The target is a type II toxin-antitoxin system RelE/ParE family toxin from Azospirillum.

Target sequence: MHDLFIKRAAMKSIARQIPAIRNQMMTDLDALAANPDDAALDVEAIVGTGYLRLKFRNPARAFRAIFTRDDGVRVIDVMAVEPRGQAYDVRRLQR

Starting nanobody, numbered sequentially along its chain: QVQLVESGGGSVQPGGSLRLSCVVSGYTVDFAFAGWFRQVPGKGLEWVSGINLDIDFTYYADSVKGRFTISQDNAKNTVYLQMNSLKPEDTAMYYCAAKEEYSTSFRTFDYWGKGTQVTVSS

Computed backbone of the complex, before any changes:
Amino acid sequence: MHDLFIKRAAMKSIARQIPAIRNQMMTDLDALAANPDDAALDVEAIVGTGYLRLKFRNPARAFRAIFTRDDGVRVIDVMAVEPRGQAYDVRRLQR
Amino acid sequence: QVQLVESGGGSVQPGGSLRLSCVVSGYTVDFAFAGWFRQVPGKGLEWVSGINLDIDFTYYADSVKGRFTISQDNAKNTVYLQMNSLKPEDTAMYYCAAKEEYSTSFRTFDYWGKGTQVTVSS
Repeated sequence: MHDLFIKRAAMKSIARQIPAIRNQMMTDLDALAANPDDAALDVEAIVGTGYLRLKFRNPARAFRAIFTRDDGVRVIDVMAVEPRGQAYDVRRLQR
Repeated sequence: QVQLVESGGGSVQPGGSLRLSCVVSGYTVDFAFAGWFRQVPGKGLEWVSGINLDIDFTYYADSVKGRFTISQDNAKNTVYLQMNSLKPEDTAMYYCAAKEEYSTSFRTFDYWGKGTQVTVSS
């Protein structure tokens, strides 16, 4: 089990969604922190970076969370929540 | 200085109800998360309930699910804990806590109240 941190910008992105979508996002992020290796969660590494991407479940499947994980201190840190099909340069998150 | 001030504690018989309030005073802080903790003398601090203040998403310890409800009123800078079907094991000092960034870590609460006593006995 990991502690879950969500940057304010990512939280604001979640808060803009209708209740059904934002509740699903929070449920999936809580599940990610409870077991980051859960095979039921759709997690992929973002090639060439230190970031990971979580695809949310229905009704939130249009969105992705961009996060880091540190197993040494057991932390999941959610940097952004963004719609699918957005080609984001994750280097913007490092600024 | 930001201060959290709890109120609404007291004595009640088993099966009774109480509503705790946590009022923010001092200056405006944009909190992301608030929660309630409780402590029986000689025991460790126990997390009771939490609320994501941006989206009203709520969390409960298993021992209180179905009996306690956390809520907020942003206009009054107040977080509430409605406690129903109270049991003798709910007797404790109840503390409000808050933080500016969302996290599930209990170690990252930066702001704490001084507590309000709840006593449930015959």

All structures and binding effects described here are computed predictions, and none has been measured.

## Variant 1: Asp54Pro and Ile55Met

Changing the binder's CDR2 with Asp54Pro and Ile55Met gives a poorer predicted binder than the starting design, which remains the parent sequence. Neither molecule settles reliably on the target, so no contacts can explain the difference.

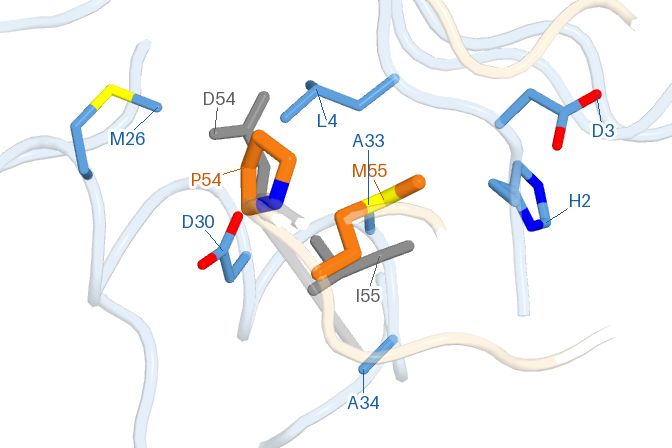
Asp54Pro and Ile55Met, with the old binder laid onto the new pose, old side chains gray, new ones orange and target residues, including Leu4, Met26 and Asp30, blue. Each close-up shows one of several predicted models, with close polar atoms joined by dashes; only those that persist from model to model count as bonds in the text.

## Variant 2: Tyr102Trp and Thr104Glu

With Tyr102Trp and Thr104Glu in CDR3, computed binding goes down. One change enlarges an aromatic ring and the other adds a negative charge, but the placement is uncertain both before and after, leaving the cause unknown. Neither is kept.

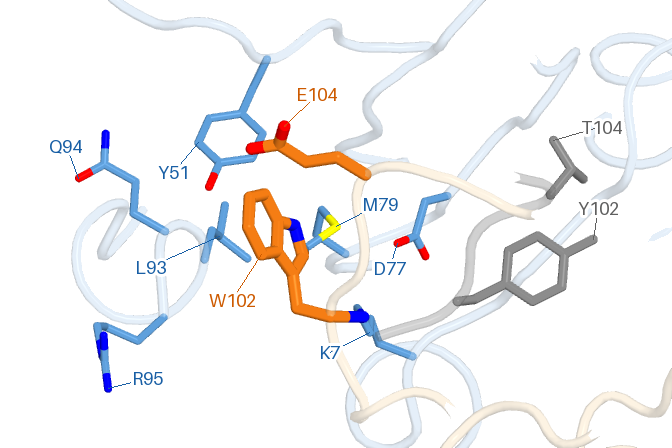
Tyr102Trp and Thr104Glu, with the old binder laid onto the new pose, beside target residues including Lys7, Tyr51 and Met79.

## Variant 3: Asp30Ser and Asp54Leu

The predicted effect of Asp30Ser in CDR1 and Asp54Leu in CDR2 is strongly positive, and this variant becomes the parent sequence. A well-defined complex now appears. The binder's Leu54 rests against the target's helical residues Met11 and Ala15, while its Ser30 grazes the target's Arg8. Leucine plausibly suits that nonpolar patch better than a carboxylate, which is costly to strip of water, although the serine may share the credit.

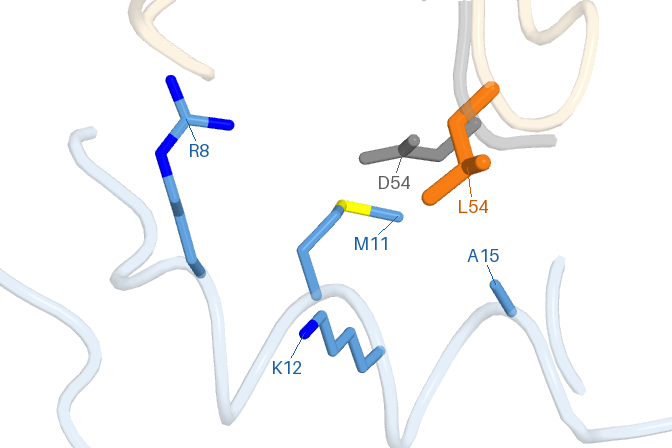
Asp54Leu with target residues Arg8, Met11, Lys12 and Ala15.

## Variant 4: Ile55Tyr and Phe57Val

Ile55Tyr and Phe57Val, both in CDR2, make a much poorer predicted binder and are discarded. In the parent sequence, Ile55 nestles among the target's Met11, Ala15, Arg22 and Met26, and Phe57 lies against its Asn23 and Met26. The variant has no dependable placement. Tyrosine may be too bulky for the first site, or valine too short to cover the second.

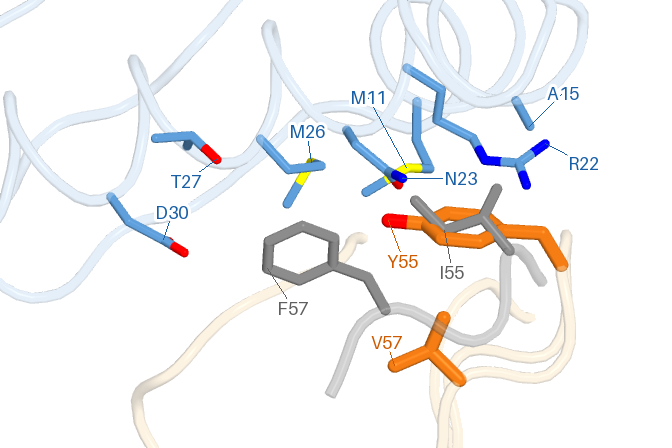
Ile55Tyr and Phe57Val with target residues including Met11, Ala15, Arg22, Asn23 and Met26.

## Variant 5: Phe31Leu

Phe31Leu in CDR1 raises computed binding and joins the parent sequence. Neither side chain keeps a steady contact with the target, so the interface does not explain the gain. An indirect effect on the loop's shape is possible.

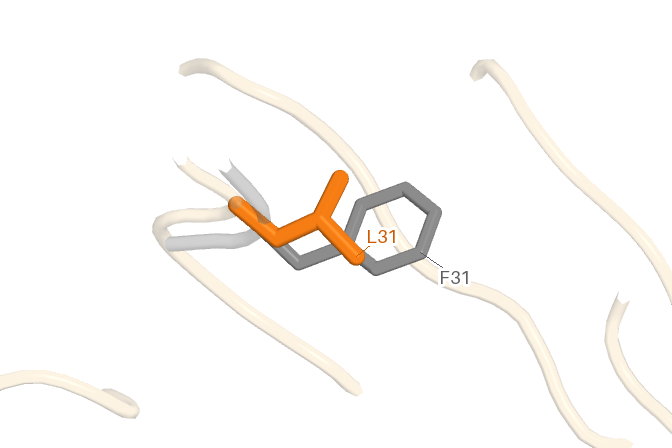
Phe31Leu, with no target residue near enough to be drawn.

## Variant 6: Ser103Asp and Ser105Arg

For Ser103Asp with Ser105Arg in CDR3, the predicted effect is strongly negative, and the parent sequence stands. Both positions still touch the target's Phe5. Arg105 also retains the serine's contact with the target's Asp3 and forms a salt bridge to it, but the binder's Glu101 loses its hold on Phe5. The cost of placing charged groups beside an aromatic ring may outweigh the new ion pair.

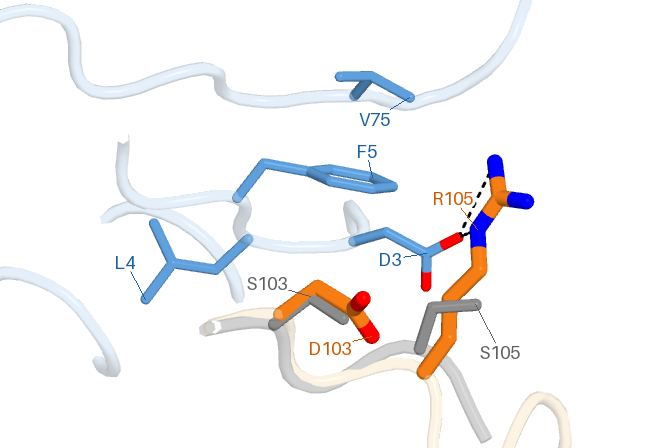
Ser103Asp and Ser105Arg with target residues Asp3, Leu4, Phe5 and Val75.

## Variant 7: Phe57Leu and Thr104Pro

Computed binding falls with Phe57Leu in CDR2 and Thr104Pro in CDR3, so both are dropped. Leu57 reaches the target's Met26 but no longer its Asn23, and the binder's Tyr59 loses its hydrogen bond and packing with the target's Asp30.

Thr104 bonds to the backbone of the target's Leu4, a strand residue, through both its own backbone and its hydroxyl. Proline has neither an amide hydrogen nor a hydroxyl and keeps only the packing. Either loop could account for the decline.

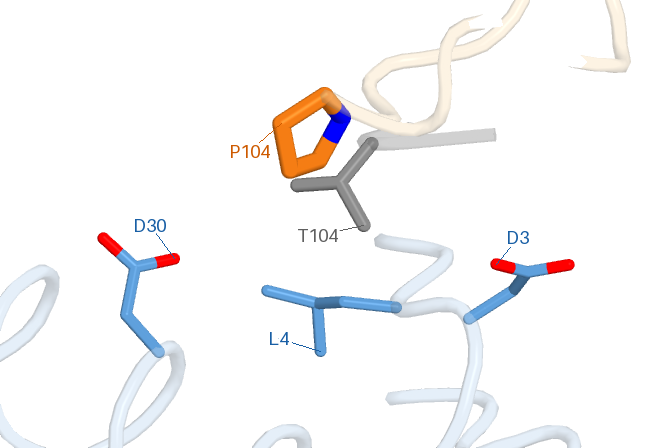
Thr104Pro with target residues Asp3, Leu4 and Asp30.

## Variant 8: Tyr59Trp and Ser103Arg

The variant carrying Tyr59Trp in CDR2 and Ser103Arg in CDR3 is a far poorer predicted binder and is set aside. In the parent sequence, Tyr59 touches and hydrogen-bonds to the target's Asp30, and Ser103 sits against its Phe5. After the changes, the binder's position becomes uncertain. Both replacements are larger and may crowd their sites, and tryptophan also lacks tyrosine's hydroxyl.

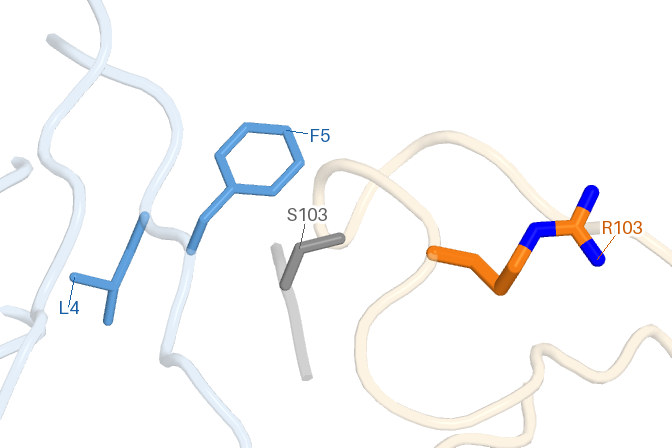
Ser103Arg with target residues Leu4 and Phe5, the variant laid onto the earlier design's pose.

## Variant 9: Val29Ser and Ser105Asn

Val29Ser in CDR1 and Ser105Asn in CDR3 have a positive predicted effect, and both enter the parent sequence. Position 29 has no lasting contact with the target in either form. Asn105 stays against the target's Asp3 but gives up the serine's contact with Phe5. A neutral amide is a reasonable neighbor for a carboxylate, yet these contacts offer no clear reason for the gain.

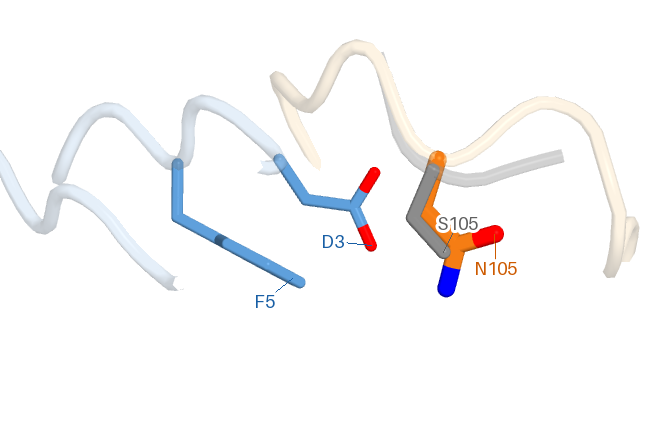
Ser105Asn with target residues Asp3 and Phe5.

## Variant 10: Glu101Tyr and Phe106Pro

When CDR3 takes Glu101Tyr and Phe106Pro, computed binding drops sharply, and the variant is rejected. Glu101 lies against the target's Phe5, whereas Tyr101 finds no steady partner. Position 106 has no stable target contact either way.

The binder's Asn105 gains a hydrogen bond to the target's Asp3, but Arg107 loses its salt bridge to that residue, and the Thr104 side chain no longer bonds to the target's Leu4 backbone. Proline may distort the loop that presents these groups.

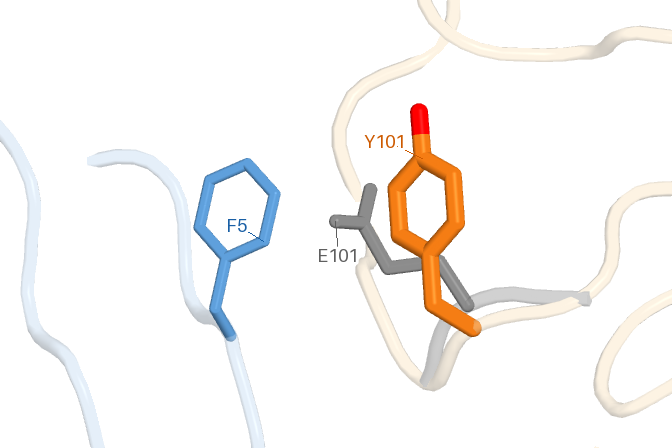
Glu101Tyr with the target's Phe5.

## Variant 11: Phe57Arg and Thr108Ala

Phe57Arg in CDR2 with Thr108Ala in CDR3 yields a much poorer predicted binder, leaving the parent sequence unchanged. Arg57 keeps contact with the target's Met26 and forms a salt bridge with its Asp30, but leaves Asn23. Position 108 makes no steady contact before or after.

The binder's Tyr102 and Asn105 newly touch the target's Met26 and Phe5, respectively. CDR2, however, loses Leu54's contact with Ala15, Ile55's with Met11 and Tyr59's hydrogen bond to Asp30. The salt bridge seems to come at the expense of the loop's overall fit.

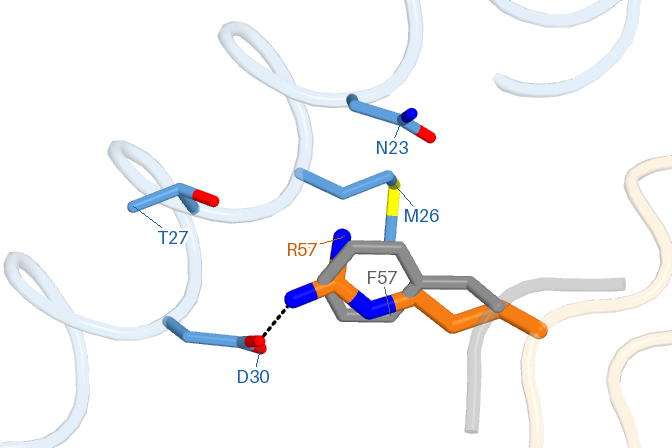
Phe57Arg with target residues Asn23, Met26, Thr27 and Asp30.

## Variant 12: Ala32Val and Arg107Asn

The predicted effect of Ala32Val in CDR1 and Arg107Asn in CDR3 is large and negative, and neither is retained. Valine, like alanine, only brushes the target's Arg8. The shorter, uncharged Asn107 loses arginine's salt bridge to the target's Asp3. The binder's Asn105 picks up a hydrogen bond to Asp3 and contact with Phe5, while Glu101 slips off Phe5. The missing salt bridge is a likely contributor, though it is not tested alone.

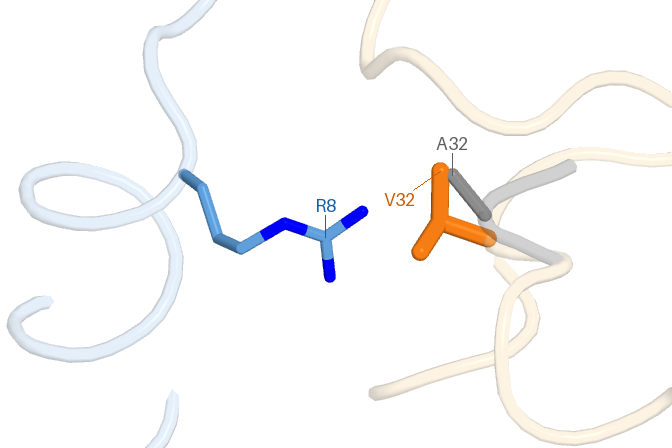
Ala32Val with the target's Arg8.

## Variant 13: Glu101Tyr and Asp110Ala

Pairing Glu101Tyr with Asp110Ala in CDR3 lowers computed binding, so the parent sequence stays. Tyr101 again fails to replace glutamate against the target's Phe5, and Asn105 again bonds to the target's Asp3. Position 110 has no consistent target contact in either form. The decline is milder than in variant 10, which suggests that Phe106Pro adds a cost of its own there.

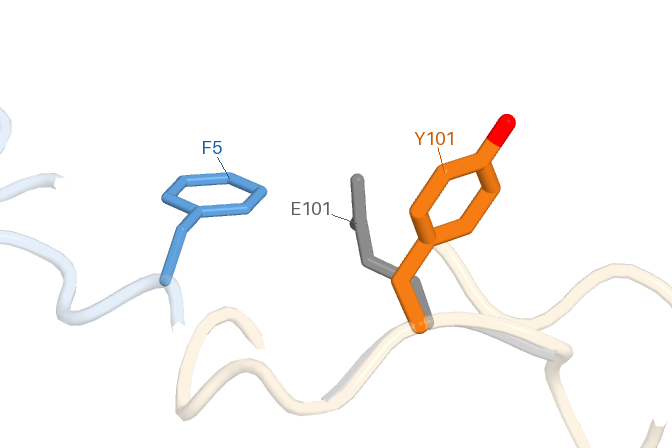
Glu101Tyr beside target residue Phe5.

## Variant 14: Thr108Ala

Thr108Ala alone leaves computed binding essentially unchanged and is not adopted. Neither residue at this CDR3 position engages the target steadily. This points to Phe57Arg as the main source of the loss in variant 11.

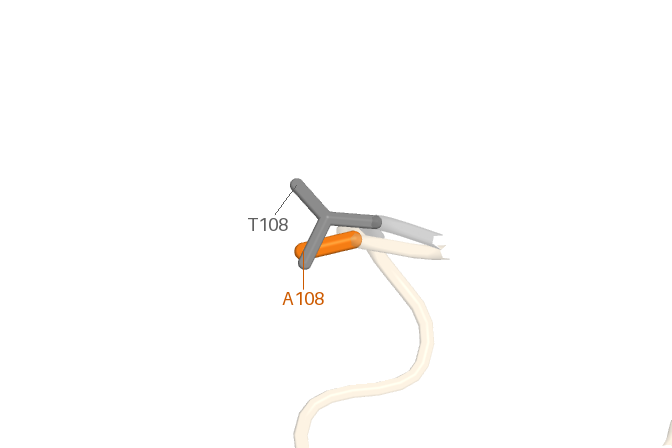
Thr108Ala, with no target residue close enough to appear.

## Variant 15: Phe57Trp and Asn105Gln

With Phe57Trp in CDR2 and Asn105Gln in CDR3, the variant is a better predicted binder and becomes the parent sequence. Trp57 preserves phenylalanine's packing on the target's Asn23 and Met26 and adds a hydrogen bond to its Asp30, as the indole NH allows. Gln105, a methylene longer than asparagine, touches the target's Phe5 as well as Asp3. Each change extends the interface while keeping its old contacts, and either or both may supply the gain.

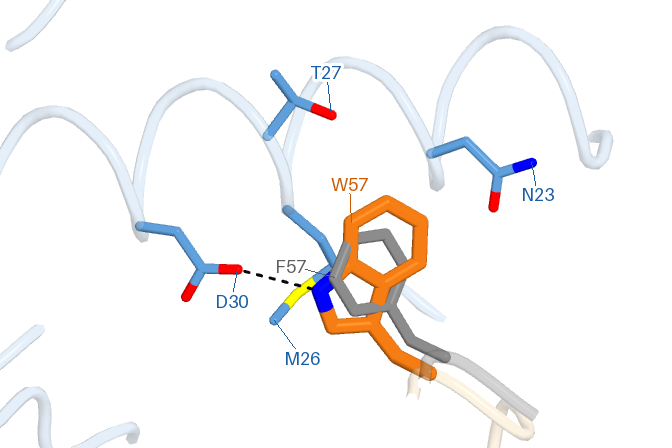
Phe57Trp with target residues Asn23, Met26, Thr27 and Asp30.

## Variant 16: Ser30Val and Tyr59Gly

Ser30Val in CDR1 and Tyr59Gly in CDR2 send computed binding steeply down and are discarded. In the parent sequence, the backbone of Ser30 now hydrogen-bonds to the target's Arg8, and Tyr59 still holds the target's Asp30. The variant adopts no convincing pose. Glycine removes both the ring and the hydroxyl that meet Asp30, and branched valine may also disturb the CDR1 backbone.

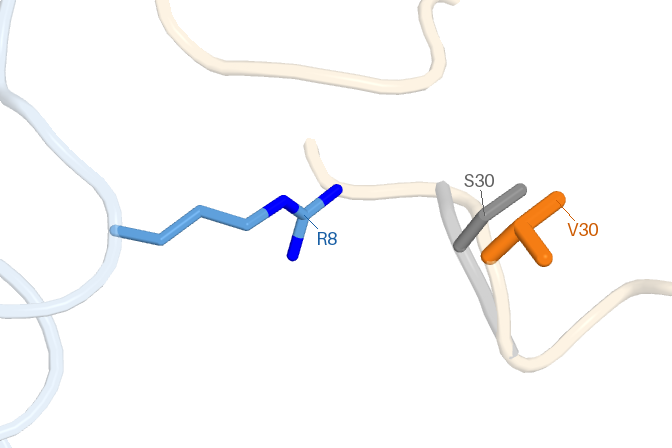
Ser30Val with the target's Arg8, the variant laid onto the earlier design's pose.

## Variant 17: Tyr102Met

On its own, Tyr102Met in CDR3 has a strongly negative predicted effect and is not kept. Tyr102 pairs backbone to backbone with the target's Ile6 and packs against Ile6, Arg8 and Met11. Methionine preserves the backbone bond and the contacts with Ile6 and Met11, but loses Arg8, and the binder shifts on the target. A broad, rigid ring probably braces this junction of strand and helix better than a flexible chain can.

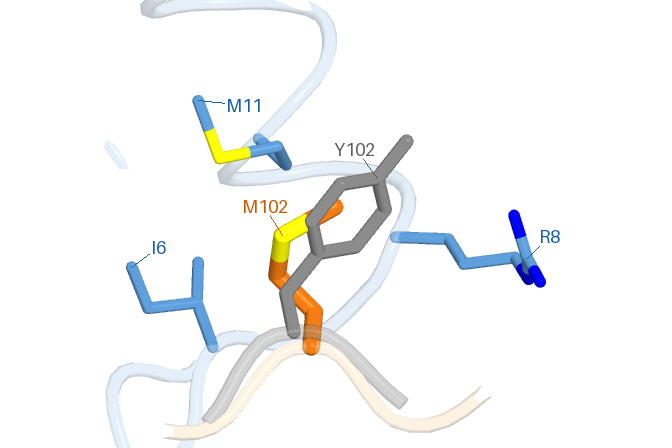
Tyr102Met with target residues Ile6, Arg8 and Met11.

## Variant 18: Thr104Lys

Thr104Lys in CDR3 makes a poorer predicted binder, and threonine stays. Lysine maintains the backbone pairing with the target's Leu4 but loses both the side-chain hydrogen bond and the packing there. Proline in variant 7 also lacks that hydrogen bond, supporting the inference that this site favors a hydroxyl held close to the main chain.

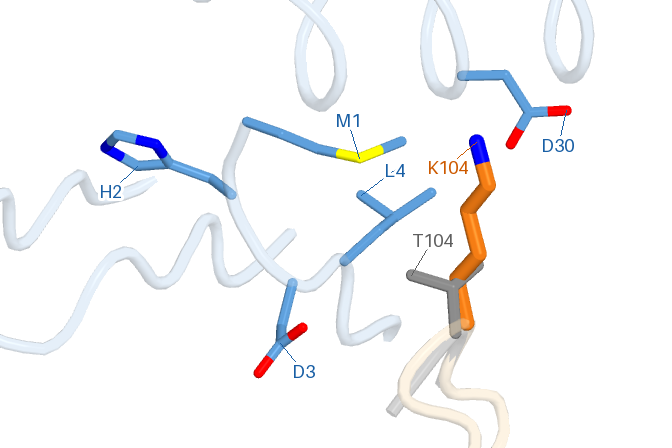
Thr104Lys with target residues including Asp3, Leu4 and Asp30.

## Variant 19: Tyr59Leu and Glu101Asp

Computed binding goes down markedly with Tyr59Leu in CDR2 and Glu101Asp in CDR3, and neither is carried forward. Leu59 cannot hydrogen-bond through its side chain and only skims the target's Asp30. Asp101 keeps glutamate's charge but, perhaps because it is shorter, loses the target's Phe5. The binder's Gln105 also leaves Phe5, while Trp57 gains contact with the target's Thr27. Both loops give up contacts, so the cost cannot be assigned to one change.

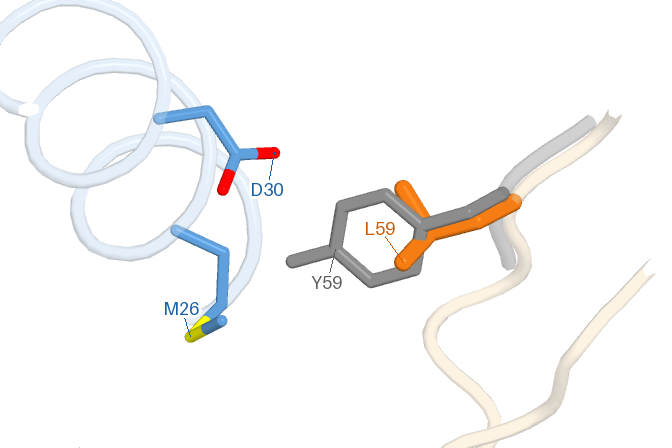
Tyr59Leu with target residues Met26 and Asp30.

## What the predictions favor

The best design is variant 15, a far better predicted binder than the starting nanobody, with a confidently modelled interface. It carries Val29Ser, Asp30Ser, Phe31Leu, Asp54Leu, Phe57Trp and Ser105Gln.

Final sequence: QVQLVESGGGSVQPGGSLRLSCVVSGYTSSLAFAGWFRQVPGKGLEWVSGINLLIDWTYYADSVKGRFTISQDNAKNTVYLQMNSLKPEDTAMYYCAAKEEYSTQFRTFDYWGKGTQVTVSS

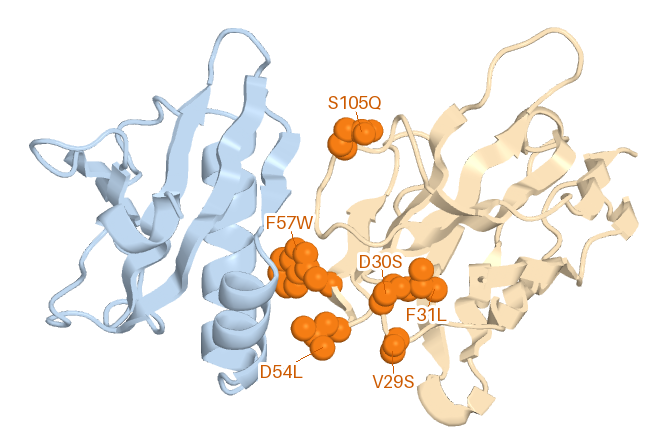
The whole final complex, with the target pale blue, the binder pale orange and side chains that differ from the start as orange spheres.

Against the target's helices, the predictions favor aliphatic side chains at binder positions 54 and 55: leucine on Met11 and Ala15, and isoleucine reaching between these and Arg22 and Met26. Position 57 suits a large aromatic group over Asn23 and Met26, with tryptophan also bonding to the target's Asp30. Tyrosine at 59 serves that same aspartate, and every variant replacing it is a much poorer predicted binder, though each carries another change.

Along the target's strand, the favored CDR3 pairs its backbone with Ile6 and Leu4. The clearest side-chain preferences, each tested singly, are Tyr102 for its ring and Thr104 for its short hydroxyl-bearing chain. The binder's Glu101, small Ser103 and neutral Gln105 cover the target's Phe5, and Arg107 supplies the charge for its Asp3. The backbones of the binder's Ser30 and Glu100 bond to the target's Arg8. Leucine at 31 is favored over phenylalanine without any steady target contact.

The predictions argue against smaller aliphatic residues at 57, charge at 103, proline at 104 or 106, and replacing Glu101 or Arg107, although these lessons come from paired changes. They also discourage adding a salt bridge, as arginine does at 57 or 105, when existing packing and hydrogen bonds are lost along the way.